How does a small protein hold on to a site that combines greasy side chains, strand backbone in need of hydrogen bonds, and scattered charges? That is the problem posed by the ABC transporter ATP-binding protein YtrE from Pseudomonadota, shown here as what may be a single domain. Every structure and binding effect described below is computed, not measured.

Target sequence: MHLAGQDIFALNEDDRAALRAHKVGFVFQSFQLLGNLTALENVMLPLELAGRKDSRKAATDMLARVGLTTRLNHYPRVLSGGEQQRVALARAFVVQPAVLLADEPTGSLDFATGETIMELMFDLNRELGTTLVLVTHDRGIAARCVHRITIEAGRVVDS

The starting minibinder has 71 residues, with three helices and a strand that pairs with two target strands. It serves as the reference, the best design so far, until a variant outranks it.

Starting design: DYRREFREAAELFSEALEDGDESEAAEYLERLLSYRSPGQGSPKAAKKLVESLVRAIKKGKGPNFAIVIDR

Folding the sequences together gives this model.
Amino acid sequence: MHLAGQDIFALNEDDRAALRAHKVGFVFQSFQLLGNLTALENVMLPLELAGRKDSRKAATDMLARVGLTTRLNHYPRVLSGGEQQRVALARAFVVQPAVLLADEPTGSLDFATGETIMELMFDLNRELGTTLVLVTHDRGIAARCVHRITIEAGRVVDS
Amino acid sequence: DYRREFREAAELFSEALEDGDESEAAEYLERLLSYRSPGQGSPKAAKKLVESLVRAIKKGKGPNFAIVIDR
């Protein structure tokens, strides 16, 4: 099976397994985009693995929603960190997972870019109804969530 | 780039949530947290979070949660 010139069964098993986790979406500090796929192909891939027939349209629409209409055919290596994280958000949200787990999603971004990414993530959370679980060490970012659970040395401190 | 153990736990967590198996989902979530931040996993926190997630999913609203790892 090929996705825009890429055989998705040539991906290593770790990458394929991560993309098959369609009930839980993931966003990582290090983006975790597939460097040999364009932005559009990265967002299409979880839809293709789920057997969706509308993958190109859905991925195009989601990339437009995150402000990347002019970057569809660009590879991650030419995208800024903020642009790469927007692709990662689009990929995570496009399958409409029950839960999105974001692990330090702005940890690699400057403050202003990070704020923009957080705003986008909360906007998508509200628009799509996906439950958002944010893992962070930054209490200012955590304060933007309705529910907070603090873990110190493996113990729950606040609820 | 992640180890196979992490990806296996993520897949199992997703399946447990889909099946409504809160006990299994909590176990796998705790494993994911422990892998990402060794010593930061908490079975009690994972169970509490999974219970809240299942309730929110049943209501069809997408709440948001922060897990603060204080270092």
């Amino acid at each position: 099976m090929h996705l825009a010139g890429q055989d998705i069964f040539a991906l290593n098993e770790d990458d394929r397994a991560a993309l098959r986790a369609h009930k839980v979406g993931f966003v990582f500090q290090s983006f975790q985009l597939l460097g040999n796929l364009t932005a559009l192909e990265n967002v299409m891939l979880p839809l293709e693995l789920a057997g969706r027939k509308d993958s190109r349209k859905a991925a195009t629409d989601m990339l437009a929603r995150v402000g990347l209409t002019t970057r569809l055919n660009h590879y991650p290596r030419v995208l800024s960190g903020g642009e790469q994280q927007r692709v990662a958000l689009a990929r995570a949200f496009v399958v409409q997972p029950a839960v999105l787990l974001a692990d330090e999603p702005t940890g690699s971004l400057d403050f202003a870019t990070g704020e923009t990414i957080m705003e986008l993530m909360f906007d998508l959370n509200r628009e799509l109804g996906t439950t958002l679980v944010l893992v962070t060490h930054d209490r200012g970012i955590a304060a933007r969530c309705v529910h907070r659970i603090t873990i110190e040395a493996g113990r729950v401190v606040d609820s | 780039d992640y180890r196979r153990e992490f990806r296996e736990a993520a897949e199992l967590f997703s399946e447990a949530l889909e099946d409504g198996d809160e006990s299994e989902a909590a176990e796998y979530l705790e494993r994911l947290l422990s892998y990402r931040s060794p010593g930061q996993g908490s079975p009690k926190a994972a169970k509490k979070l999974v219970e809240s997630l299942v309730r929110a999913i049943k209501k069809g609203k997408g709440p948001n949660f922060a897990i603060v790892i204080d270092r």

## Trial 1

Problem: Binder L53 rests against target V99, T131 and V133, and binder I67 against target V133, V135 and I151. What is the predicted binding outcome of L53E+I67F?

Solution: A reduction. The variant has no reliable placement on the target. A buried charge or a crowded ring could be responsible.

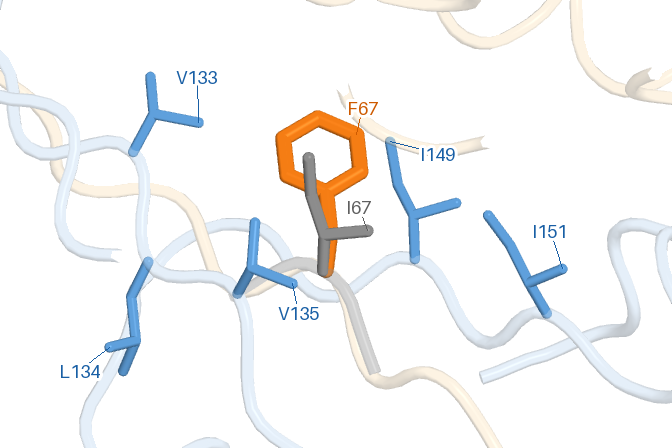
Close-up of I67F, with the old side chain gray, the new one orange, and target residues including V133, V135 and I151 blue. Here and below, any dashes link polar atoms that lie close in one sampled model; the text goes by what most predictions agree on, which may be fewer bonds.

## Trial 2

Problem: Is L53I, in the third helix against target V99, T131 and V133, predicted to weaken or strengthen the grip?

Solution: Neither; it is essentially unchanged. Of the three, isoleucine keeps only V133, so a similar hydrophobic side chain appears sufficient.

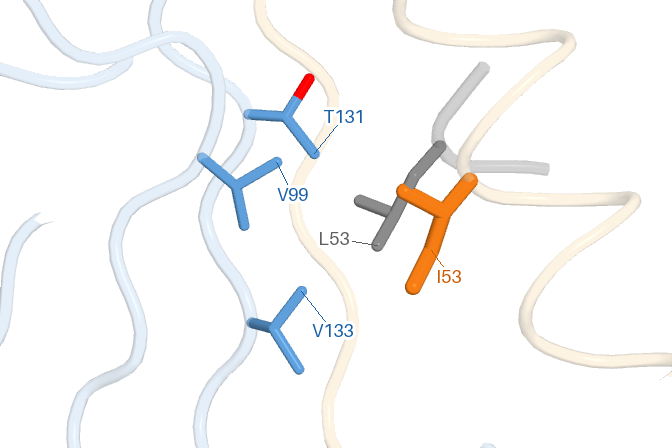
L53I beside target V99, T131 and V133.

## Trial 3

Problem: Binder loop residue S42 grazes target G154 and V156, while strand residue A66 sits against target A142 and C145. What would you anticipate from S42I+A66Q?

Solution: A decline in predicted binding, with no dependable complex. Glutamine may not fit alanine's space, though the loop edit could also contribute.

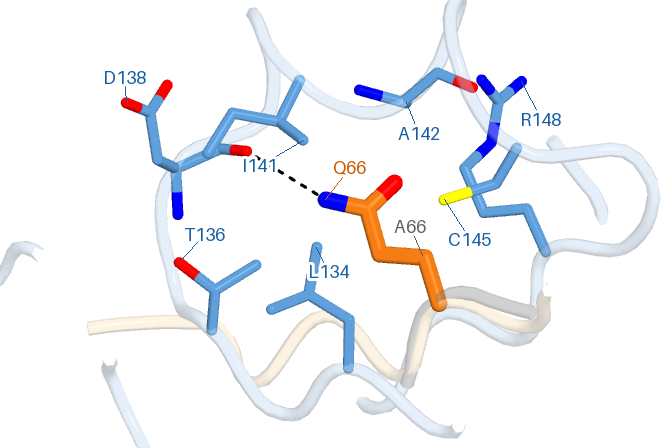
A66Q among target residues including L134, A142 and C145.

## Trial 4

Problem: In the binder's first helix, R4 brushes target D14 and F13 lies against target V24. Does predicted binding rise after R4M+F13Y?

Solution: No, it falls, and the binder's placement becomes uncertain. Losing a charge near an acid, or adding a hydroxyl beside valine, may be costly.

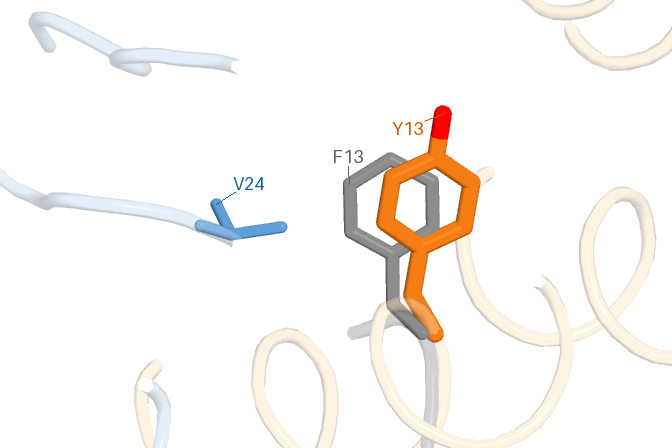
F13Y near target V24, with the variant laid onto the earlier design's pose.

## Trial 5

Problem: Binder D1 has no lasting contact with the target. Does D1Q tighten or loosen the modelled complex?

Solution: Neither; it ranks about the same. Glutamine finds no steady partner either, which probably explains the indifference.

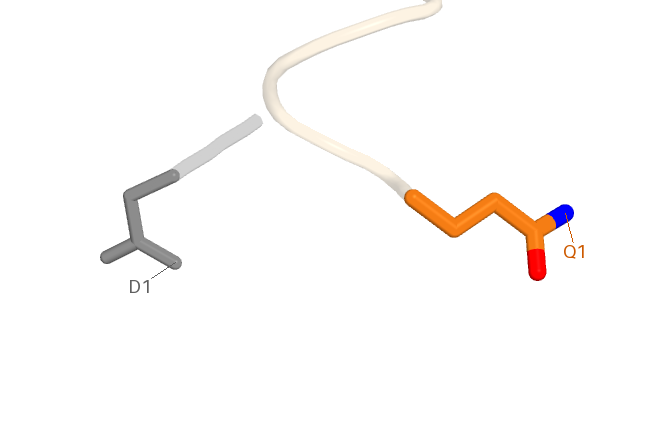
D1Q, with the old binder laid onto the new pose and no target residue near enough to draw.

## Trial 6

Problem: Binder S14 touches target K23 and V24 and hydrogen-bonds to that lysine's backbone. True or false: S14W is predicted to bind less tightly than the reference.

Solution: False; predicted binding is roughly equal. Tryptophan covers target V24, A98 and V99, perhaps just repaying the lost hydrogen bond.

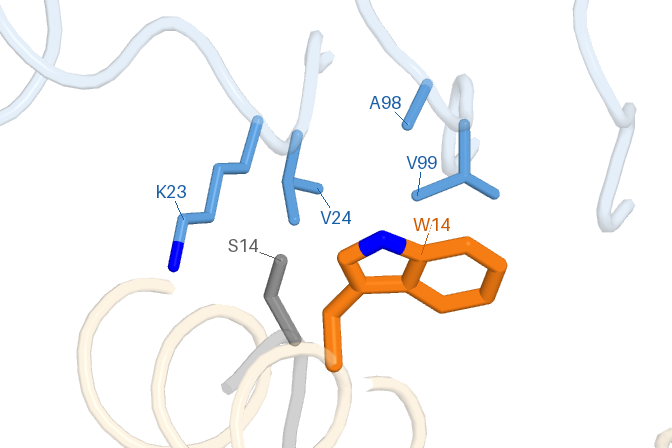
S14W with target K23, V24, A98 and V99, the old binder laid onto the new pose.

## Trial 7

Problem: Binder N64 nestles against target F122, L132 and C145 and hydrogen-bonds to N125 and the V146 backbone. Binder V68 touches target T150. What is the predicted outcome of N64G+V68A?

Solution: Reduced binding, with no convincing arrangement. Both edits remove contacting atoms and may leave the strand less inclined to stay extended.

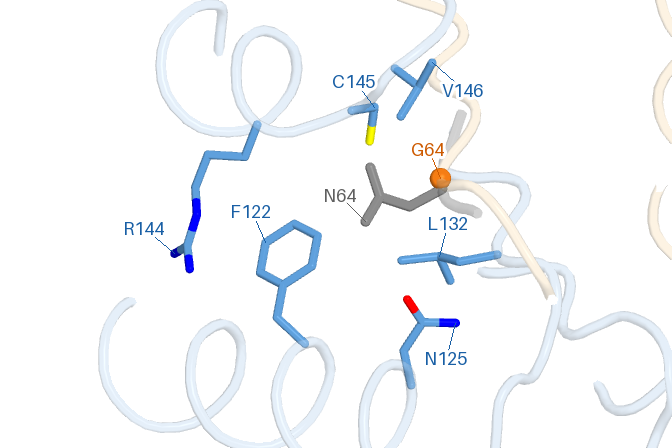
N64G with target F122, N125, L132, C145 and V146.

## Trial 8

Problem: Binder E11 skims target A17, R20 and A21, and binder A45 meets target I151. Does E11L+A45Y weaken or strengthen the modelled grip?

Solution: It weakens it, leaving the docking unresolved. Tyrosine may be too bulky, or glutamate's charge may be missed.

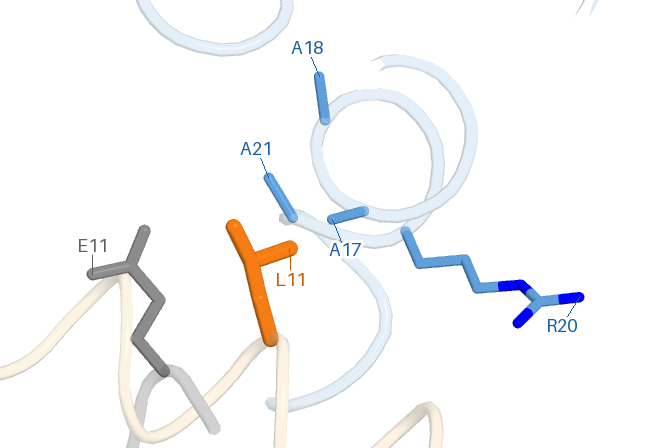
E11L beside target A17, A18, R20 and A21.

## Trial 9

Problem: Binder L53 contacts target V99, T131 and V133, and binder V68 leans on target T150. What would you expect from L53W+V68Q?

Solution: A decline in predicted binding. No trustworthy complex emerges. Tryptophan could overfill the space, while glutamine gives up valine's strand-friendly branching.

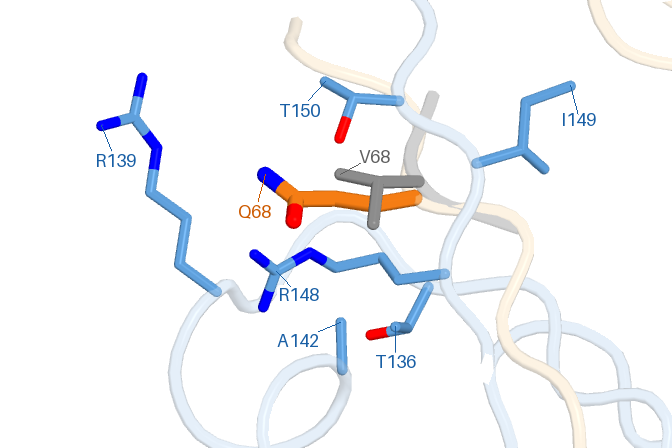
V68Q among target residues including R139, A142 and T150.

## Trial 10

Problem: Binder F65 lies against target T131, V133 and H147, while binder R71 has no steady partner. Determine whether predicted binding rises after F65A+R71Y.

Solution: Yes, it rises, and both edits enter the reference. A65 keeps its backbone hydrogen bonds to target L132 and L134 and still touches H147; Y71 only grazes target A153. The first helix shifts its contacts, gaining target F26, A98 and V99. Removing the ring may let the binder settle differently, but neither edit is tested alone.

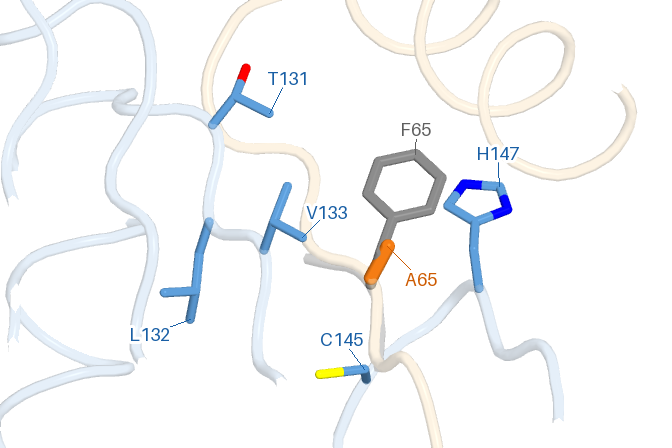
F65A with target T131, L132, V133, C145 and H147.

## Trial 11

Problem: Binder A10 sits on target F26, and binder A46 just reaches target I149. Does A10I+A46L tighten or loosen the modelled complex?

Solution: It loosens it. I10 touches target V24, F26 and L101, and L46 gains nothing. Meanwhile binder R7 loses target F26 and binder I67 loses target I151, suggesting that the added bulk displaces other contacts.

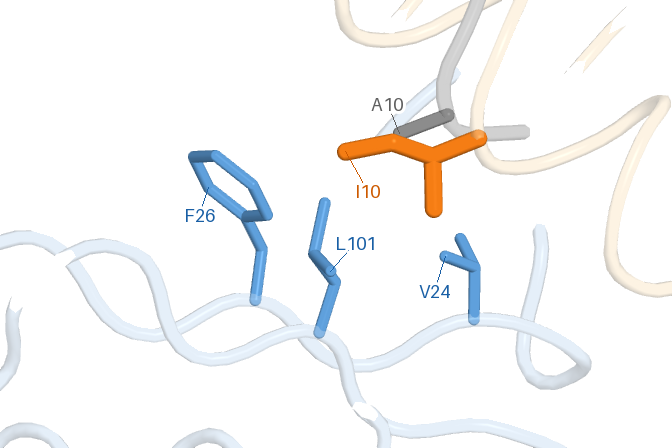
A10I with target V24, F26 and L101.

## Trial 12

Problem: Binder R7 rests on target F26, and binder R36 forms salt bridges with target D103 and E104. True or false: R7L+R36E is predicted to bind less tightly than the reference.

Solution: True, by a wide margin, and no reliable pose remains. Glutamate facing two acids probably turns attraction into repulsion, although R7L may share the blame.

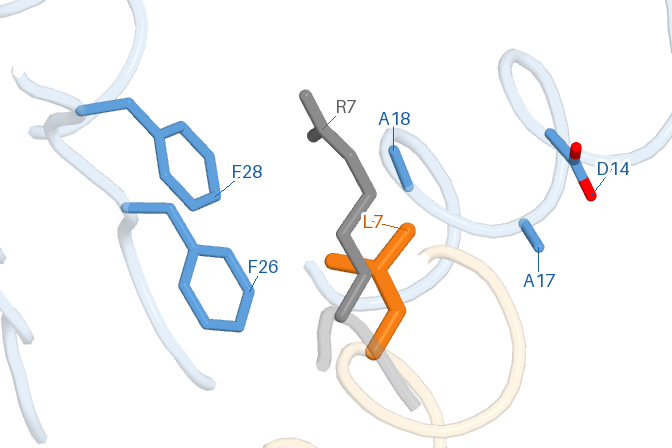
R7L with target D14, A17, A18, F26 and F28.

## Trial 13

Problem: Binder F13 now lightly touches target V99 and V133, while binder S37 has no stable contact. What is the predicted outcome of F13N+S37A?

Solution: A large reduction in binding, with the placement uncertain. Such light contacts explain little; phenylalanine may support the binder's own core.

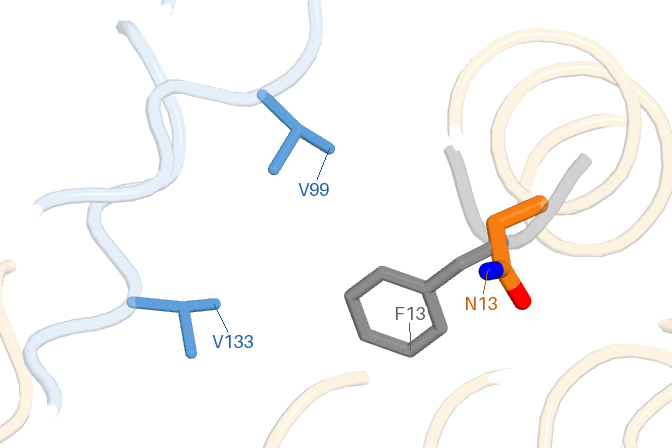
F13N near target V99 and V133, with the variant laid onto the earlier design's pose.

## Trial 14

Problem: Binder L17 brushes target V99 and T131. Does L17F weaken or strengthen the predicted grip?

Solution: It weakens it greatly, and no credible complex forms in the model. Both residues are hydrophobic, so the ring's size or shape is the likely trouble.

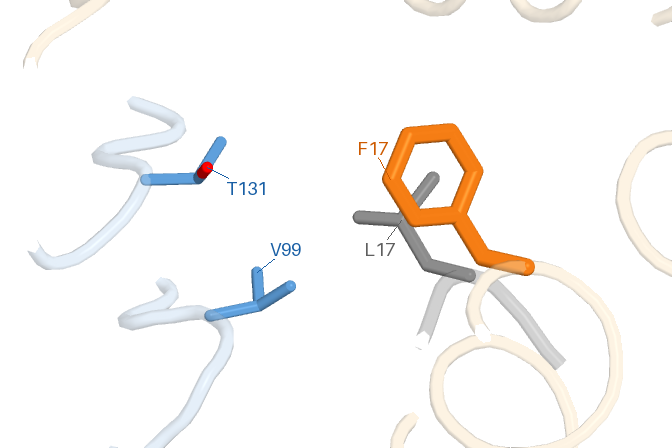
L17F beside target V99 and T131.

## Trial 15

Problem: Binder R7 lies against target F26. If you tried R7Y, what would you anticipate?

Solution: An improvement in predicted binding, and the edit joins the reference. Tyrosine contacts target A18, F26 and F28, and binder E11 gains target A21. An aromatic ring probably suits this nonpolar patch better than a charge does.

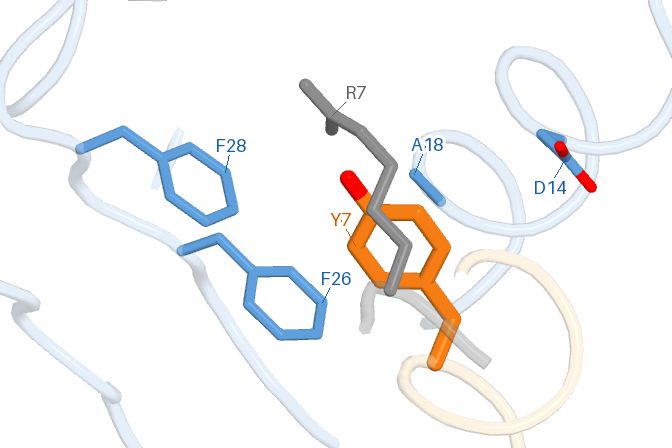
R7Y with target D14, A18, F26 and F28.

## Trial 16

Problem: Binder A45 now meets target I149, and binder L53 grazes target T131 and V133. Does predicted binding rise after A45E+L53V?

Solution: No, it falls sharply, with no settled pose. Glutamate beside isoleucine may bury an unpaired charge, and valine may underfill leucine's space.

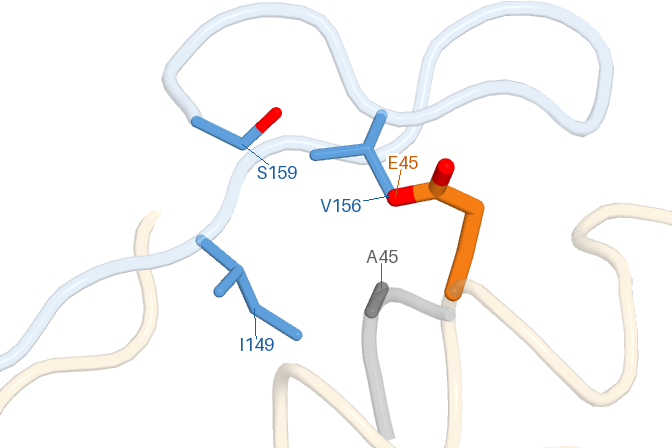
A45E near target I149, V156 and S159, with the variant laid onto the earlier design's pose.

## Trial 17

Problem: Binder K48 has no consistent target contact, and binder L53 skims target T131 and V133. Does K48R+L53K tighten or loosen the modelled complex?

Solution: It loosens it severely, leaving no dependable placement. Since K48R is conservative, a charge at hydrophobic position 53 is the likelier cause.

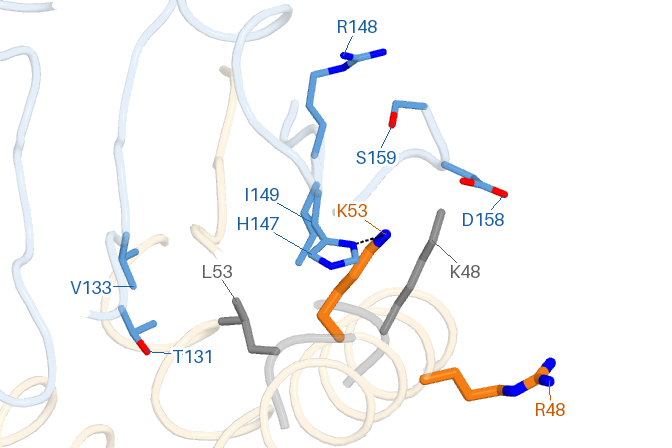
K48R+L53K with target residues including T131, V133, H147 and D158.

## Trial 18

Problem: Binder S37 lacks a steady partner, and binder I57 only just reaches target T131. True or false: S37L+I57A is predicted to bind less tightly than the reference.

Solution: False; it is predicted to bind more tightly, and both edits are kept. L37 meets target I151, A57 makes no steady contact, and binder L53 settles onto target T131. The new hydrophobic contact plausibly helps, though the two edits cannot be separated.

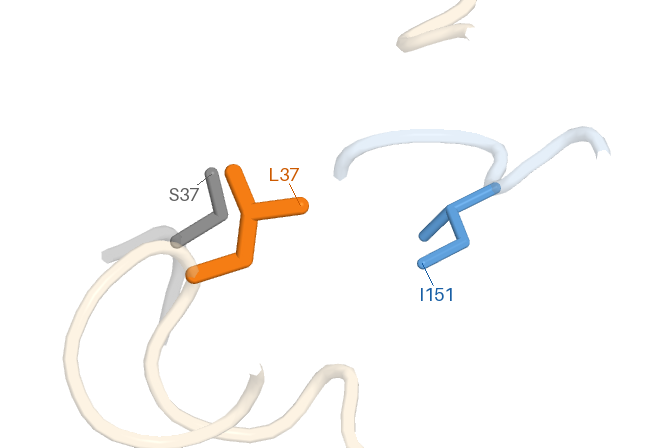
S37L beside target I151.

## The resulting design

The overall best carries R7Y+S37L+I57A+F65A+R71Y. It ranks far above the start in predicted binding, and its interface is modelled with confidence.

Final design: DYRREFYEAAELFSEALEDGDESEAAEYLERLLSYRLPGQGSPKAAKKLVESLVRAAKKGKGPNAAIVIDY

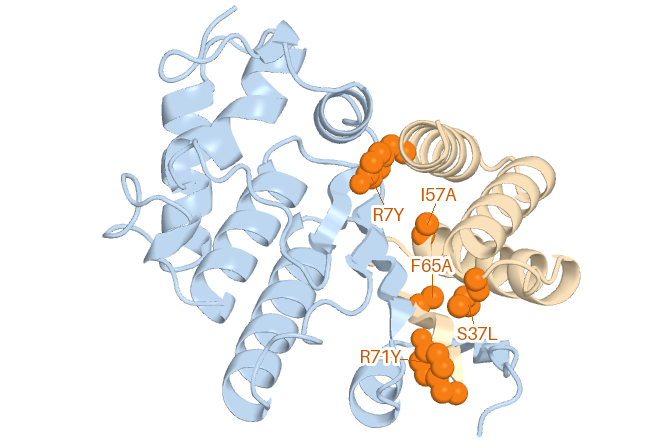
The whole final complex, with the target pale blue, the binder pale orange, and side chains that differ from the start as orange spheres.

## What does this target want from a binder?

The predictions favor a strand at binder positions 64 to 70 whose backbone pairs with target L132 to T136 on one side and H147 to A153 on the other. Along it, N64 supplies side-chain hydrogen bonds, alanines suffice at 65 and 66, and branched hydrophobic residues fill 67 to 69.

Around the strand, they favor tyrosine at binder position 7 against target F26 and F28, the only gain traced to a single edit. The best design also has a small residue at 10, arginine at 36 facing target D103, and leucine at 37 on target I151. Leucine serves at binder position 53, where isoleucine does about as well in the starting design.

The predictions disfavor phenylalanine at binder position 17. Less certainly, because these edits come in pairs, they argue against charge or great bulk at 45 and 53, an acid at 36, more polar residues at 13, larger ones at 10 and 66, and trimming 64 and 68. Added bulk and extra contacts do not by themselves ensure better predicted binding.